The starting design is an antibody Fv against a DUF5071 domain-containing protein.

Starting design: VH: QVQLVQSGAEVKKPGASVKVSCKASGYGLIRLNIHWVRQAPGQGLEWMGYINMNKKKAKYNEKFKGKATMTSDTSASTAYMELSSLRSDDTAVYYCARTDVFDIGEFYWGQGTTVTVSS VL: DIVMTQSPSTLSASVGDRVTITCKASQSIYDDLAWYQQKPGKAPKLLISDASTLESGVPSRFSGSGSGTEFTLTISSLQPDDFATYFCQQSFGYPITFGQGTKLEIK

Target: MDIKKLIPKHKDDQEVIAGLKKLSFEQLEPIIPELLVWLQDANWPIARPVADILKPFADRIVPEIIKILKTNDGEWKRRILMSLARSTTDPLLLNEIERIAKFPSRDEIEDEVNLEAIAILNGEYK

Predicted complex (target, then binder):
Amino acid sequence: MDIKKLIPKHKDDQEVIAGLKKLSFEQLEPIIPELLVWLQDANWPIARPVADILKPFADRIVPEIIKILKTNDGEWKRRILMSLARSTTDPLLLNEIERIAKFPSRDEIEDEVNLEAIAILNGEYK
Amino acid sequence: QVQLVQSGAEVKKPGASVKVSCKASGYGLIRLNIHWVRQAPGQGLEWMGYINMNKKKAKYNEKFKGKATMTSDTSASTAYMELSSLRSDDTAVYYCARTDVFDIGEFYWGQGTTVTVSS
Amino acid sequence: DIVMTQSPSTLSASVGDRVTITCKASQSIYDDLAWYQQKPGKAPKLLISDASTLESGVPSRFSGSGSGTEFTLTISSLQPDDFATYFCQQSFGYPITFGQGTKLEIK
């Protein structure tokens, strides 16, 4: 199967969602970065379905999540924390969440990424 | 591989505006940020900001807010940078450069567009 | 803003020489540093990413090292094609900033 055909092509590409839901992590792994791109804007119709597909595997994609948390895209960072990080036990991801809570960058303040990080660290989603 | 081709040189008078284009060709455009960098004659490189091509959303170096406007036309795979209220010290080469949305420090540059502002 | 300071500003050297250019950051940028080569009238070209990763197609005489606040670009045996201006660039914080450049000239 050509997994690249299941990469969403635009914000309204609902047709691929059913196919993605059937896949194991091993099958999804090559396209994880492209799937994460579709979380950049919460208003995109496929953002929530794609987040739901990735959520069970969140602690297995920590390197990709940390790359996003190091960008200047506060909205993307906030959606990543809300969708994928609220139940994390990964020590590297928790360390980056702590950095955001204590020493937020400008984009992290503007998009309230620091508030989401504080909520995670305070156990508000347990 | 994504290639960047910029619009041609411009000569403008003070007070005018200029719009430079940067056309991206290739696949992978959903992961594309287009940065704008200026280089005045004999000077170093100065980052102006970027636009996320998929979101159509720009982020600016504070220095250039109000001076530069970054936009995109996703259907044409083209980014634009417009400079307003041109002054002679806006004379420079303006580069577009691409990064992957995940790898924000690896710039691959267009050929540059010379903007000359003179009376 | 994170200030990137290169030294020297100008370097005169001969073909076959080993040269070293340094770049100092005003705060830790971990390894979020790139090196670019620029020849007159041309766009910058990526040489090194992540402080030490050589870009595909770049000759192995180029190398990068360092982390934190101090970084080095080394050319082990200069070739005629290497006479250019070199820039470091940090991507740890916004705005993205470049060093002022080091012009490598024929002695």
């Amino acid at each position: 199967m050509d997994i690249k055909k299941l990469i969403p092509k635009h914000k309204d590409d609902q047709e691929v969602i059913a196919g993605l839901k059937k896949l194991s992590f091993e099958q999804l792994e090559p396209i994880i970065p492209e799937l994460l791109v579709w979380l950049q804007d919460a208003n995109w119709p496929i953002a929530r379905p794609v987040a739901d597909i990735l959520k069970p595997f969140a602690d297995r994609i920590v390197p990709e999540i940390i790359k996003i948390l190091k960008t200047n895209d506060g909205e993307w960072k906030r959606r990543i924390l809300m969708s994928l990080a609220r139940s994390t036990t990964d020590p590297l991801l928790l360390n980056e969440i702590e950095r955001i809570a204590k020493f937020p960058s400008r984009d992290e303040i503007e998009d309230e990424v620091n508030l989401e990080a504080i909520a995670i660290l305070n156990g508000e989603y347990k | 591989q994504v290639q960047l081709v910029q619009s041609g040189a411009e000569v403008k008078k003070p007070g005018a505006s200029v719009k430079v284009s940067c056309k991206a060709s290739g696949y992978g455009l959903i992961r594309l940020n287009i940065h704008w960098v200026r280089q005045a004659p004999g000077q170093g490189l100065e980052w102006m900001g970027y636009i996320n091509m998929n979101k159509k959303k720009a982020k600016y170096n504070e220095k250039f807010k109000g001076k530069a406007t970054m936009t995109s036309d996703t259907s044409a795979s083209t980014a634009y940078m417009e400079l307003s209220s041109l002054r002679s010290d806006d004379t420079a080469v303006y580069y577009c450069a691409r990064t992957d949305v995940f790898d924000i420090g690896e710039f691959y540059w267009g050929q540059g567009t010379t903007v000359t502002v003179s009376s | 803003d994170i200030v990137m300071t290169q030294s020297p500003s100008t370097l005169s050297a001969s073909v076959g020489d080993r040269v070293t250019i340094t770049c100092k950051a005003s705060q830790s940028i971990y390894d979020d540093l790139a090196w670019y080569q620029q020849k007159p009238g041309k766009a910058p070209k990526l040489l090194i990413s992540d402080a030490s990763t050589l870009e595909s197609g770049v000759p192995s005489r180029f190398s990068g090292s360092g982390s934190g606040t101090e970084f080095t670009l080394t050319i082990s045996s200069l070739q005629p094609d290497d006479f250019a201006t070199y820039f470091c660039q940090q991507s740890f914080g916004y705005p993205i900033t470049f060093g002022q450049g080091t012009k490598l000239e024929i002695k």

All structures and binding effects here are computed rather than measured, so they may be mistaken. Antibody residues are marked HC (heavy chain) or LC (light chain) and numbered sequentially along each chain; unmarked residues belong to the target.

The heavy chain dominates the starting interface. HC Phe102 nestles among the target's Pro33, Leu36, Lys67, Ile68 and Trp76, while HC Ile30 lies against Glu34, Val37 and Trp38. Salt bridges join HC Arg31 to Glu34, HC Lys55 to Asp73, HC Lys57 to Glu75 and HC Asp103 to Lys67. LC Tyr94 rests on Asn72. Each variant is compared with its parent, the best design so far.

## Variant 1

Q: What does HC R31K, in CDR-H1, do?

A: Predicted affinity falls sharply, and the parent stays. Arginine lies against Glu34 and forms a salt bridge with it, whereas lysine cannot be placed reliably. Positive charge alone seems insufficient, perhaps because arginine's broad guanidinium group meets the carboxylate better.

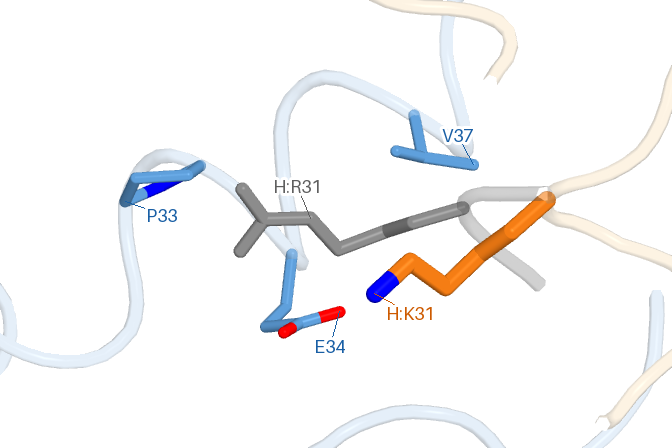
HC R31K, with the old side chain gray, the new one orange, and target Pro33, Glu34 and Val37 blue. These views use one predicted model apiece and draw its polar contacts as dashes; the text goes by what most predictions agree on, which may be fewer bonds.

## Variant 2

Q: How does HC N54L, in CDR-H2, fare?

A: Predicted affinity rises, and this variant becomes the parent. Asparagine touches only Trp38, but leucine reaches Trp44 too, and HC Asn52 gains a hydrogen bond to Gln40. A nonpolar side chain probably suits the two indole rings better than an amide does.

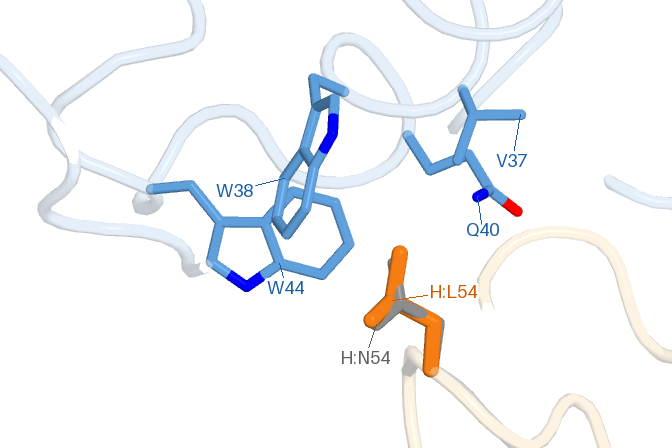
HC N54L with target Val37, Trp38, Gln40 and Trp44.

## Variant 3

Q: What follows from pairing LC Y30F in CDR-L1 with LC I96Y in CDR-L3?

A: Predicted affinity holds about level, and neither replacement is kept. Neither ring at LC 30 engages the target steadily. LC Tyr96 grazes Asn72, while HC Tyr50 and HC Lys59 lose hydrogen bonds to that residue, apparently at little net cost.

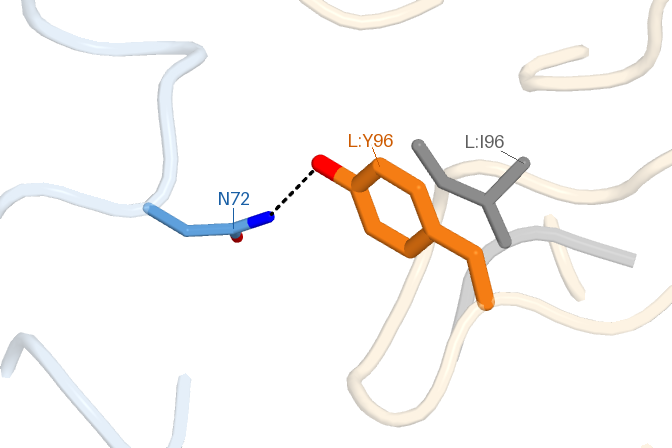
LC I96Y beside target Asn72.

## Variant 4

Q: What is the effect of LC D32E, in CDR-L1?

A: There is little change in predicted affinity, so the parent stands. Aspartate has no steady partner, and the longer glutamate forms a salt bridge with Lys70. The cost of shedding water and fixing flexible side chains may cancel the attraction.

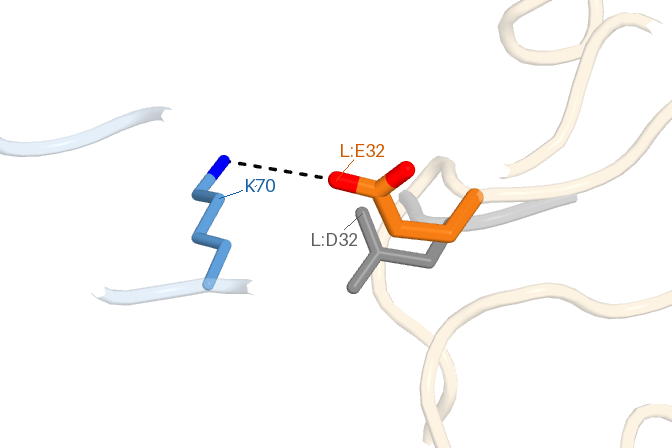
LC D32E beside target Lys70.

## Variant 5

Q: How do LC G93S and LC Y94N, neighbours in CDR-L3, fare together?

A: The pair raises predicted affinity and is carried forward. Where glycine had no steady contact, LC Ser93 touches Ser105 and hydrogen-bonds to the Arg106 backbone. LC Asn94 stays against Asn72, adds a hydrogen bond to it, and bonds to Arg106 through its own backbone.

Salt bridges also appear from HC Lys59 to Asp111 and from LC Asp1 to Arg106, though HC Ile30 leaves Trp38 and HC Tyr50 loosens from Asn72. Small polar residues seem to suit this polar patch, but neither replacement can be credited alone.

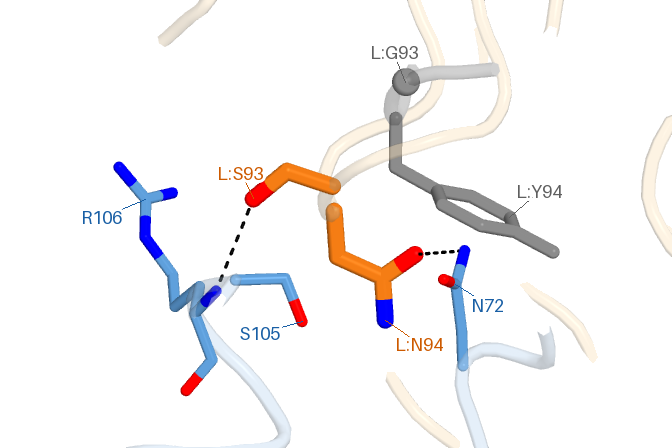
LC G93S and LC Y94N with target Asn72, Ser105 and Arg106.

## Variant 6

Q: What happens with LC Y30N, in CDR-L1?

A: Predicted affinity is essentially unchanged, and tyrosine stays. In this parent the ring rests on Arg99, a contact asparagine gives up. The HC Lys59 salt bridge and LC Ser93 hydrogen bond also go, while the LC Ser91 backbone gains a bond to Asn72. The contacts do not clearly explain why the losses cost so little.

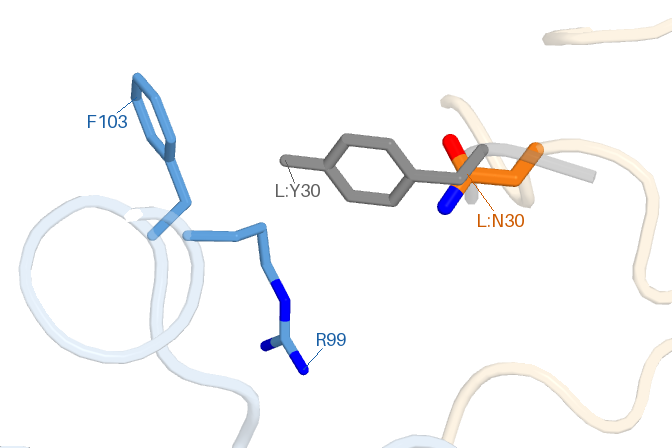
LC Y30N with target Arg99 and Phe103.

## Variant 7

Q: What comes of HC L54Y in CDR-H2 plus HC F102W in CDR-H3?

A: Predicted affinity falls, so both are discarded. HC Tyr54 retains Trp38 and Trp44 and hydrogen-bonds to the Lys11 backbone. HC Trp102 adds Glu64 to phenylalanine's partners, and HC Ile30 gains contacts too. These additions do not explain the fall, though one or both larger rings may fit with strain.

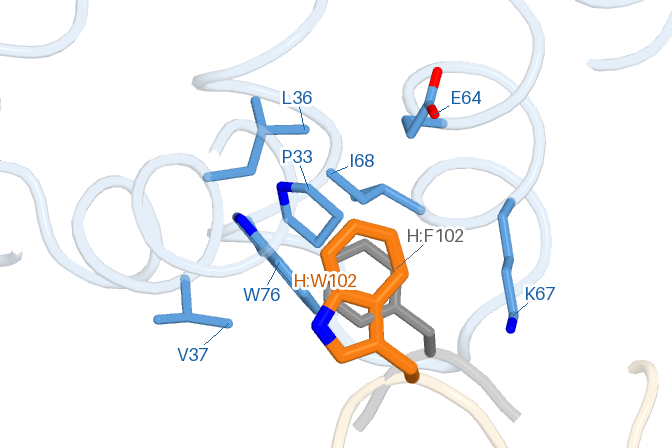
HC F102W among target Pro33, Leu36, Val37, Glu64, Lys67, Ile68 and Trp76.

## Variant 8

Q: How does HC F102Y compare with the parent?

A: The two are about even in predicted affinity, and phenylalanine remains. Tyrosine hydrogen-bonds to the Pro33 backbone but loses touch with Leu36 and Val37. The polar gain plausibly balances the lost nonpolar packing.

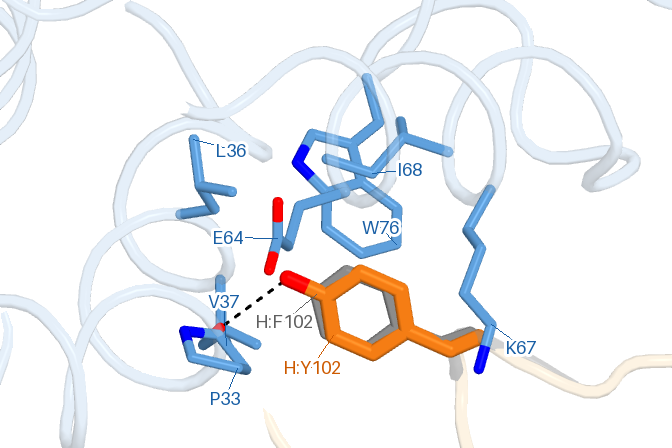
HC F102Y among target Pro33, Leu36, Val37, Lys67, Ile68 and Trp76.

## Variant 9

Q: What do HC Y50S and HC K55R, both in CDR-H2, do?

A: Together they lower predicted affinity and are dropped. Serine loses tyrosine's faint contact with Asn72. HC Arg55 keeps lysine's contacts with Gln40, Trp44 and Asp73 and adds a salt bridge to Glu75, while HC Arg31 slips off Val37. The contacts give no clear cause; removing the tyrosine might deprive nearby antibody loops of support.

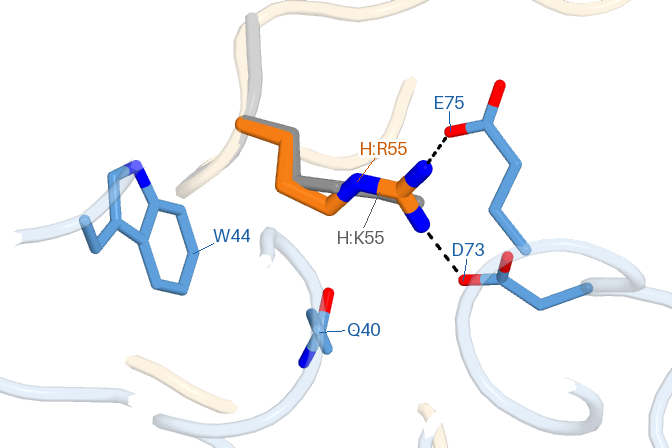
HC K55R with target Gln40, Trp44, Asp73 and Glu75.

## Variant 10

Q: What results from HC I104P in CDR-H3 with LC Y30F in CDR-L1?

A: Predicted affinity rises, and both enter the parent. Proline keeps isoleucine's contact with Thr71 but releases Asn72, which gains a hydrogen bond from the LC Ser91 backbone. LC Phe30 lies against Arg99 as tyrosine did. Proline may stiffen the loop or make room around Asn72, but its share of the gain is not isolated.

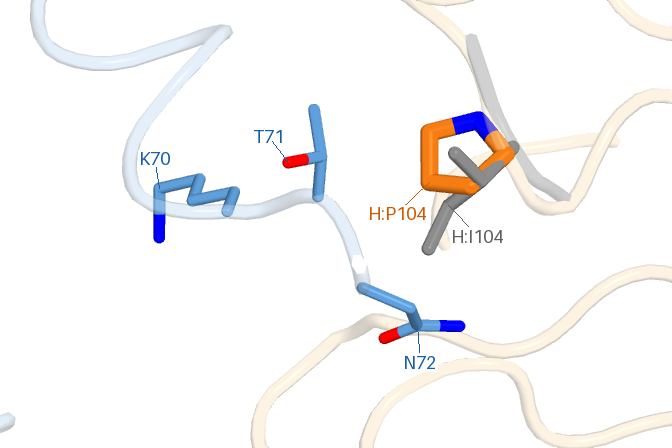
HC I104P with target Lys70, Thr71 and Asn72.

## Variant 11

Q: How does the design respond to HC I30W in CDR-H1 and HC F102E in CDR-H3?

A: Its predicted affinity falls, leaving the parent in place. HC Trp30 keeps Glu34 but loses Val37, and HC Glu102 loses Pro33 and Leu36. Burying a carboxylate in a largely nonpolar pocket is probably costly, although the bulky tryptophan could also contribute.

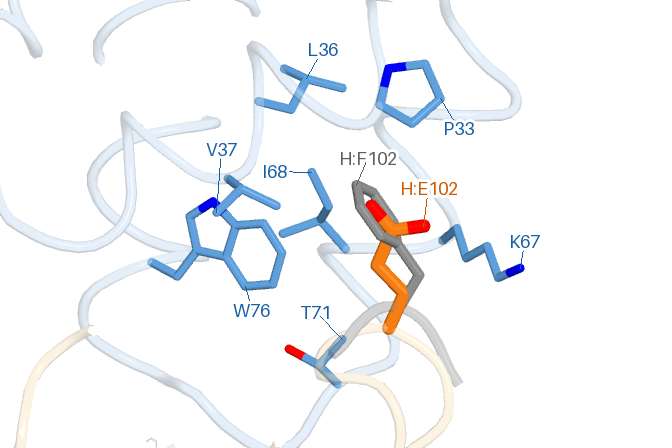
HC F102E among target Pro33, Leu36, Lys67, Ile68 and Trp76.

## Variant 12

Q: What does HC R31N, in CDR-H1, bring?

A: It brings a fall in predicted affinity, so arginine stays. The short, neutral asparagine loses the Glu34 salt bridge and only brushes Val37, and HC Ile30 also parts from Glu34. Taken with the lysine result, this suggests that both arginine's charge and its shape matter.

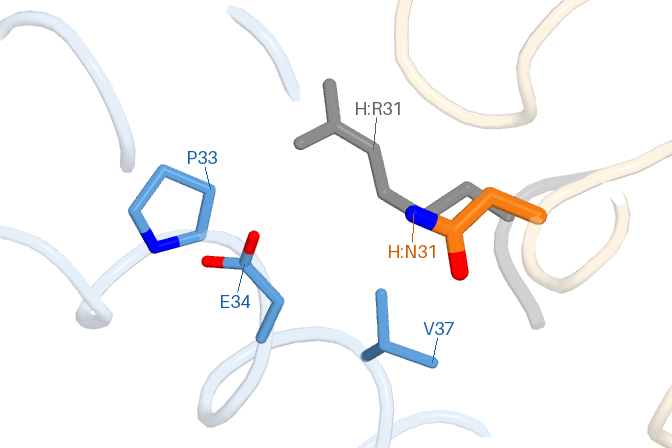
HC R31N with target Pro33, Glu34 and Val37.

## Variant 13

Q: What happens when LC F30S in CDR-L1 accompanies LC P95L in CDR-L3?

A: Predicted affinity falls steeply, and neither is retained. Serine loses the ring's contact with Arg99, and leucine loses proline's light touch on Arg106. The salt bridges to Asp111 and Arg106 disappear too. Because an earlier parent tolerates losing the LC 30 ring, a disturbed CDR-L3 shape is a plausible but unproven cause.

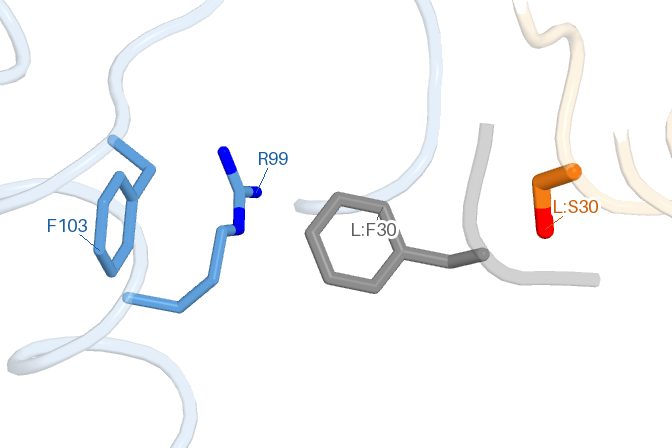
LC F30S with target Arg99 and Phe103.

## Variant 14

Q: How do HC K55L in CDR-H2 and HC D103W in CDR-H3 fare?

A: A large fall in predicted affinity rules the pair out. Leucine still touches Gln40 and Trp44, but cannot form the salt bridges this parent's lysine makes with Asp73 and Glu75. Tryptophan leans on Lys67 where aspartate paired with its charge. Nonpolar contact seems a poor substitute for charge pairing at one or both sites.

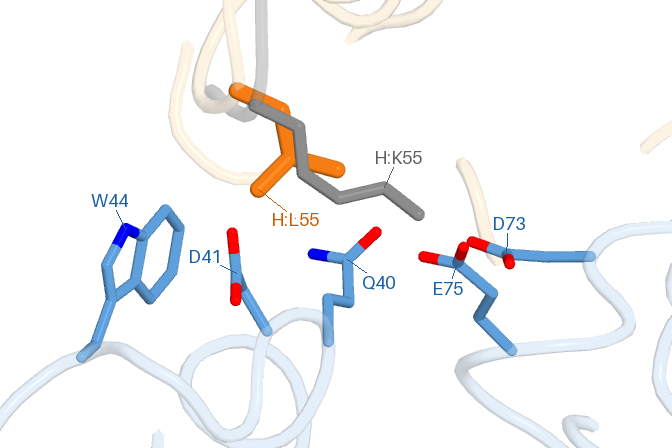
HC K55L with target Gln40, Asp41, Trp44, Asp73 and Glu75.

## Variant 15

Q: What is the result of HC F102W in CDR-H3 with LC F92S in CDR-L3?

A: Predicted affinity falls far below that of the parent, which is retained. Tryptophan adds contacts with Val37 and Glu64. LC Phe92 lay against Arg99 and Ser105, whereas serine only skims Ser105, and LC Phe30 also loses Arg99. Lost aromatic packing may matter, but HC F102W appears in another unfavorable pair and could share the blame.

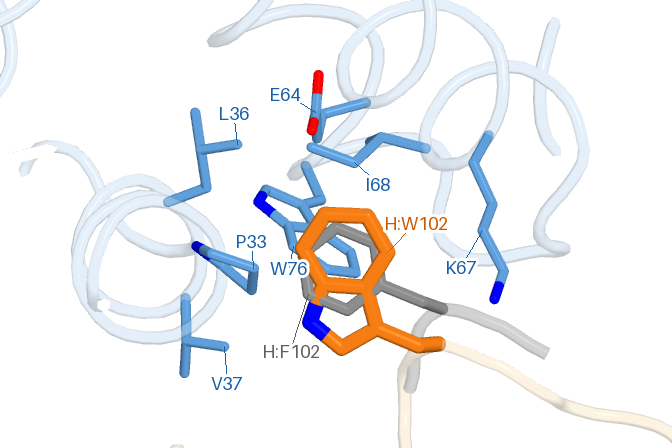
HC F102W among target Pro33, Leu36, Val37, Glu64, Lys67, Ile68 and Trp76.

## What the predictions favor

The best design is variant 10, with predicted affinity far above the start and a confidently modelled interface. It carries HC N54L, HC I104P, LC Y30F, LC G93S and LC Y94N.

Final design: VH: QVQLVQSGAEVKKPGASVKVSCKASGYGLIRLNIHWVRQAPGQGLEWMGYINMLKKKAKYNEKFKGKATMTSDTSASTAYMELSSLRSDDTAVYYCARTDVFDPGEFYWGQGTTVTVSS VL: DIVMTQSPSTLSASVGDRVTITCKASQSIFDDLAWYQQKPGKAPKLLISDASTLESGVPSRFSGSGSGTEFTLTISSLQPDDFATYFCQQSFSNPITFGQGTKLEIK

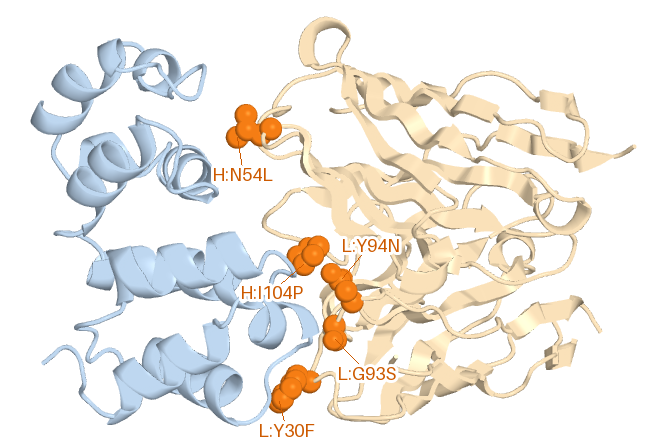
The whole final complex, with the target pale blue, the binder pale orange and side chains that differ from the start as orange spheres.

On the target's nonpolar surfaces, the predictions favor leucine at HC 54 against Trp38 and Trp44, and phenylalanine or tyrosine at HC 102 in the pocket between helices. Around these they favor complementary charges: arginine at HC 31 for Glu34 and, on evidence from paired replacements, lysine at HC 55 for Asp73 and Glu75 and aspartate at HC 103 for Lys67.

Paired replacements also support small hydrogen-bonding residues at LC 93 and LC 94 for the Asn72 and Ser105 loops, phenylalanines at LC 30 and LC 92 near Arg99, and prolines at HC 104 and LC 95.

The predictions argue against lysine or asparagine at HC 31, and against combinations that put tryptophan or glutamate at HC 102, strip the heavy chain's charge pairs, or shrink HC Tyr50 or LC Phe92 to serine. An extra contact or salt bridge does not by itself ensure higher predicted affinity.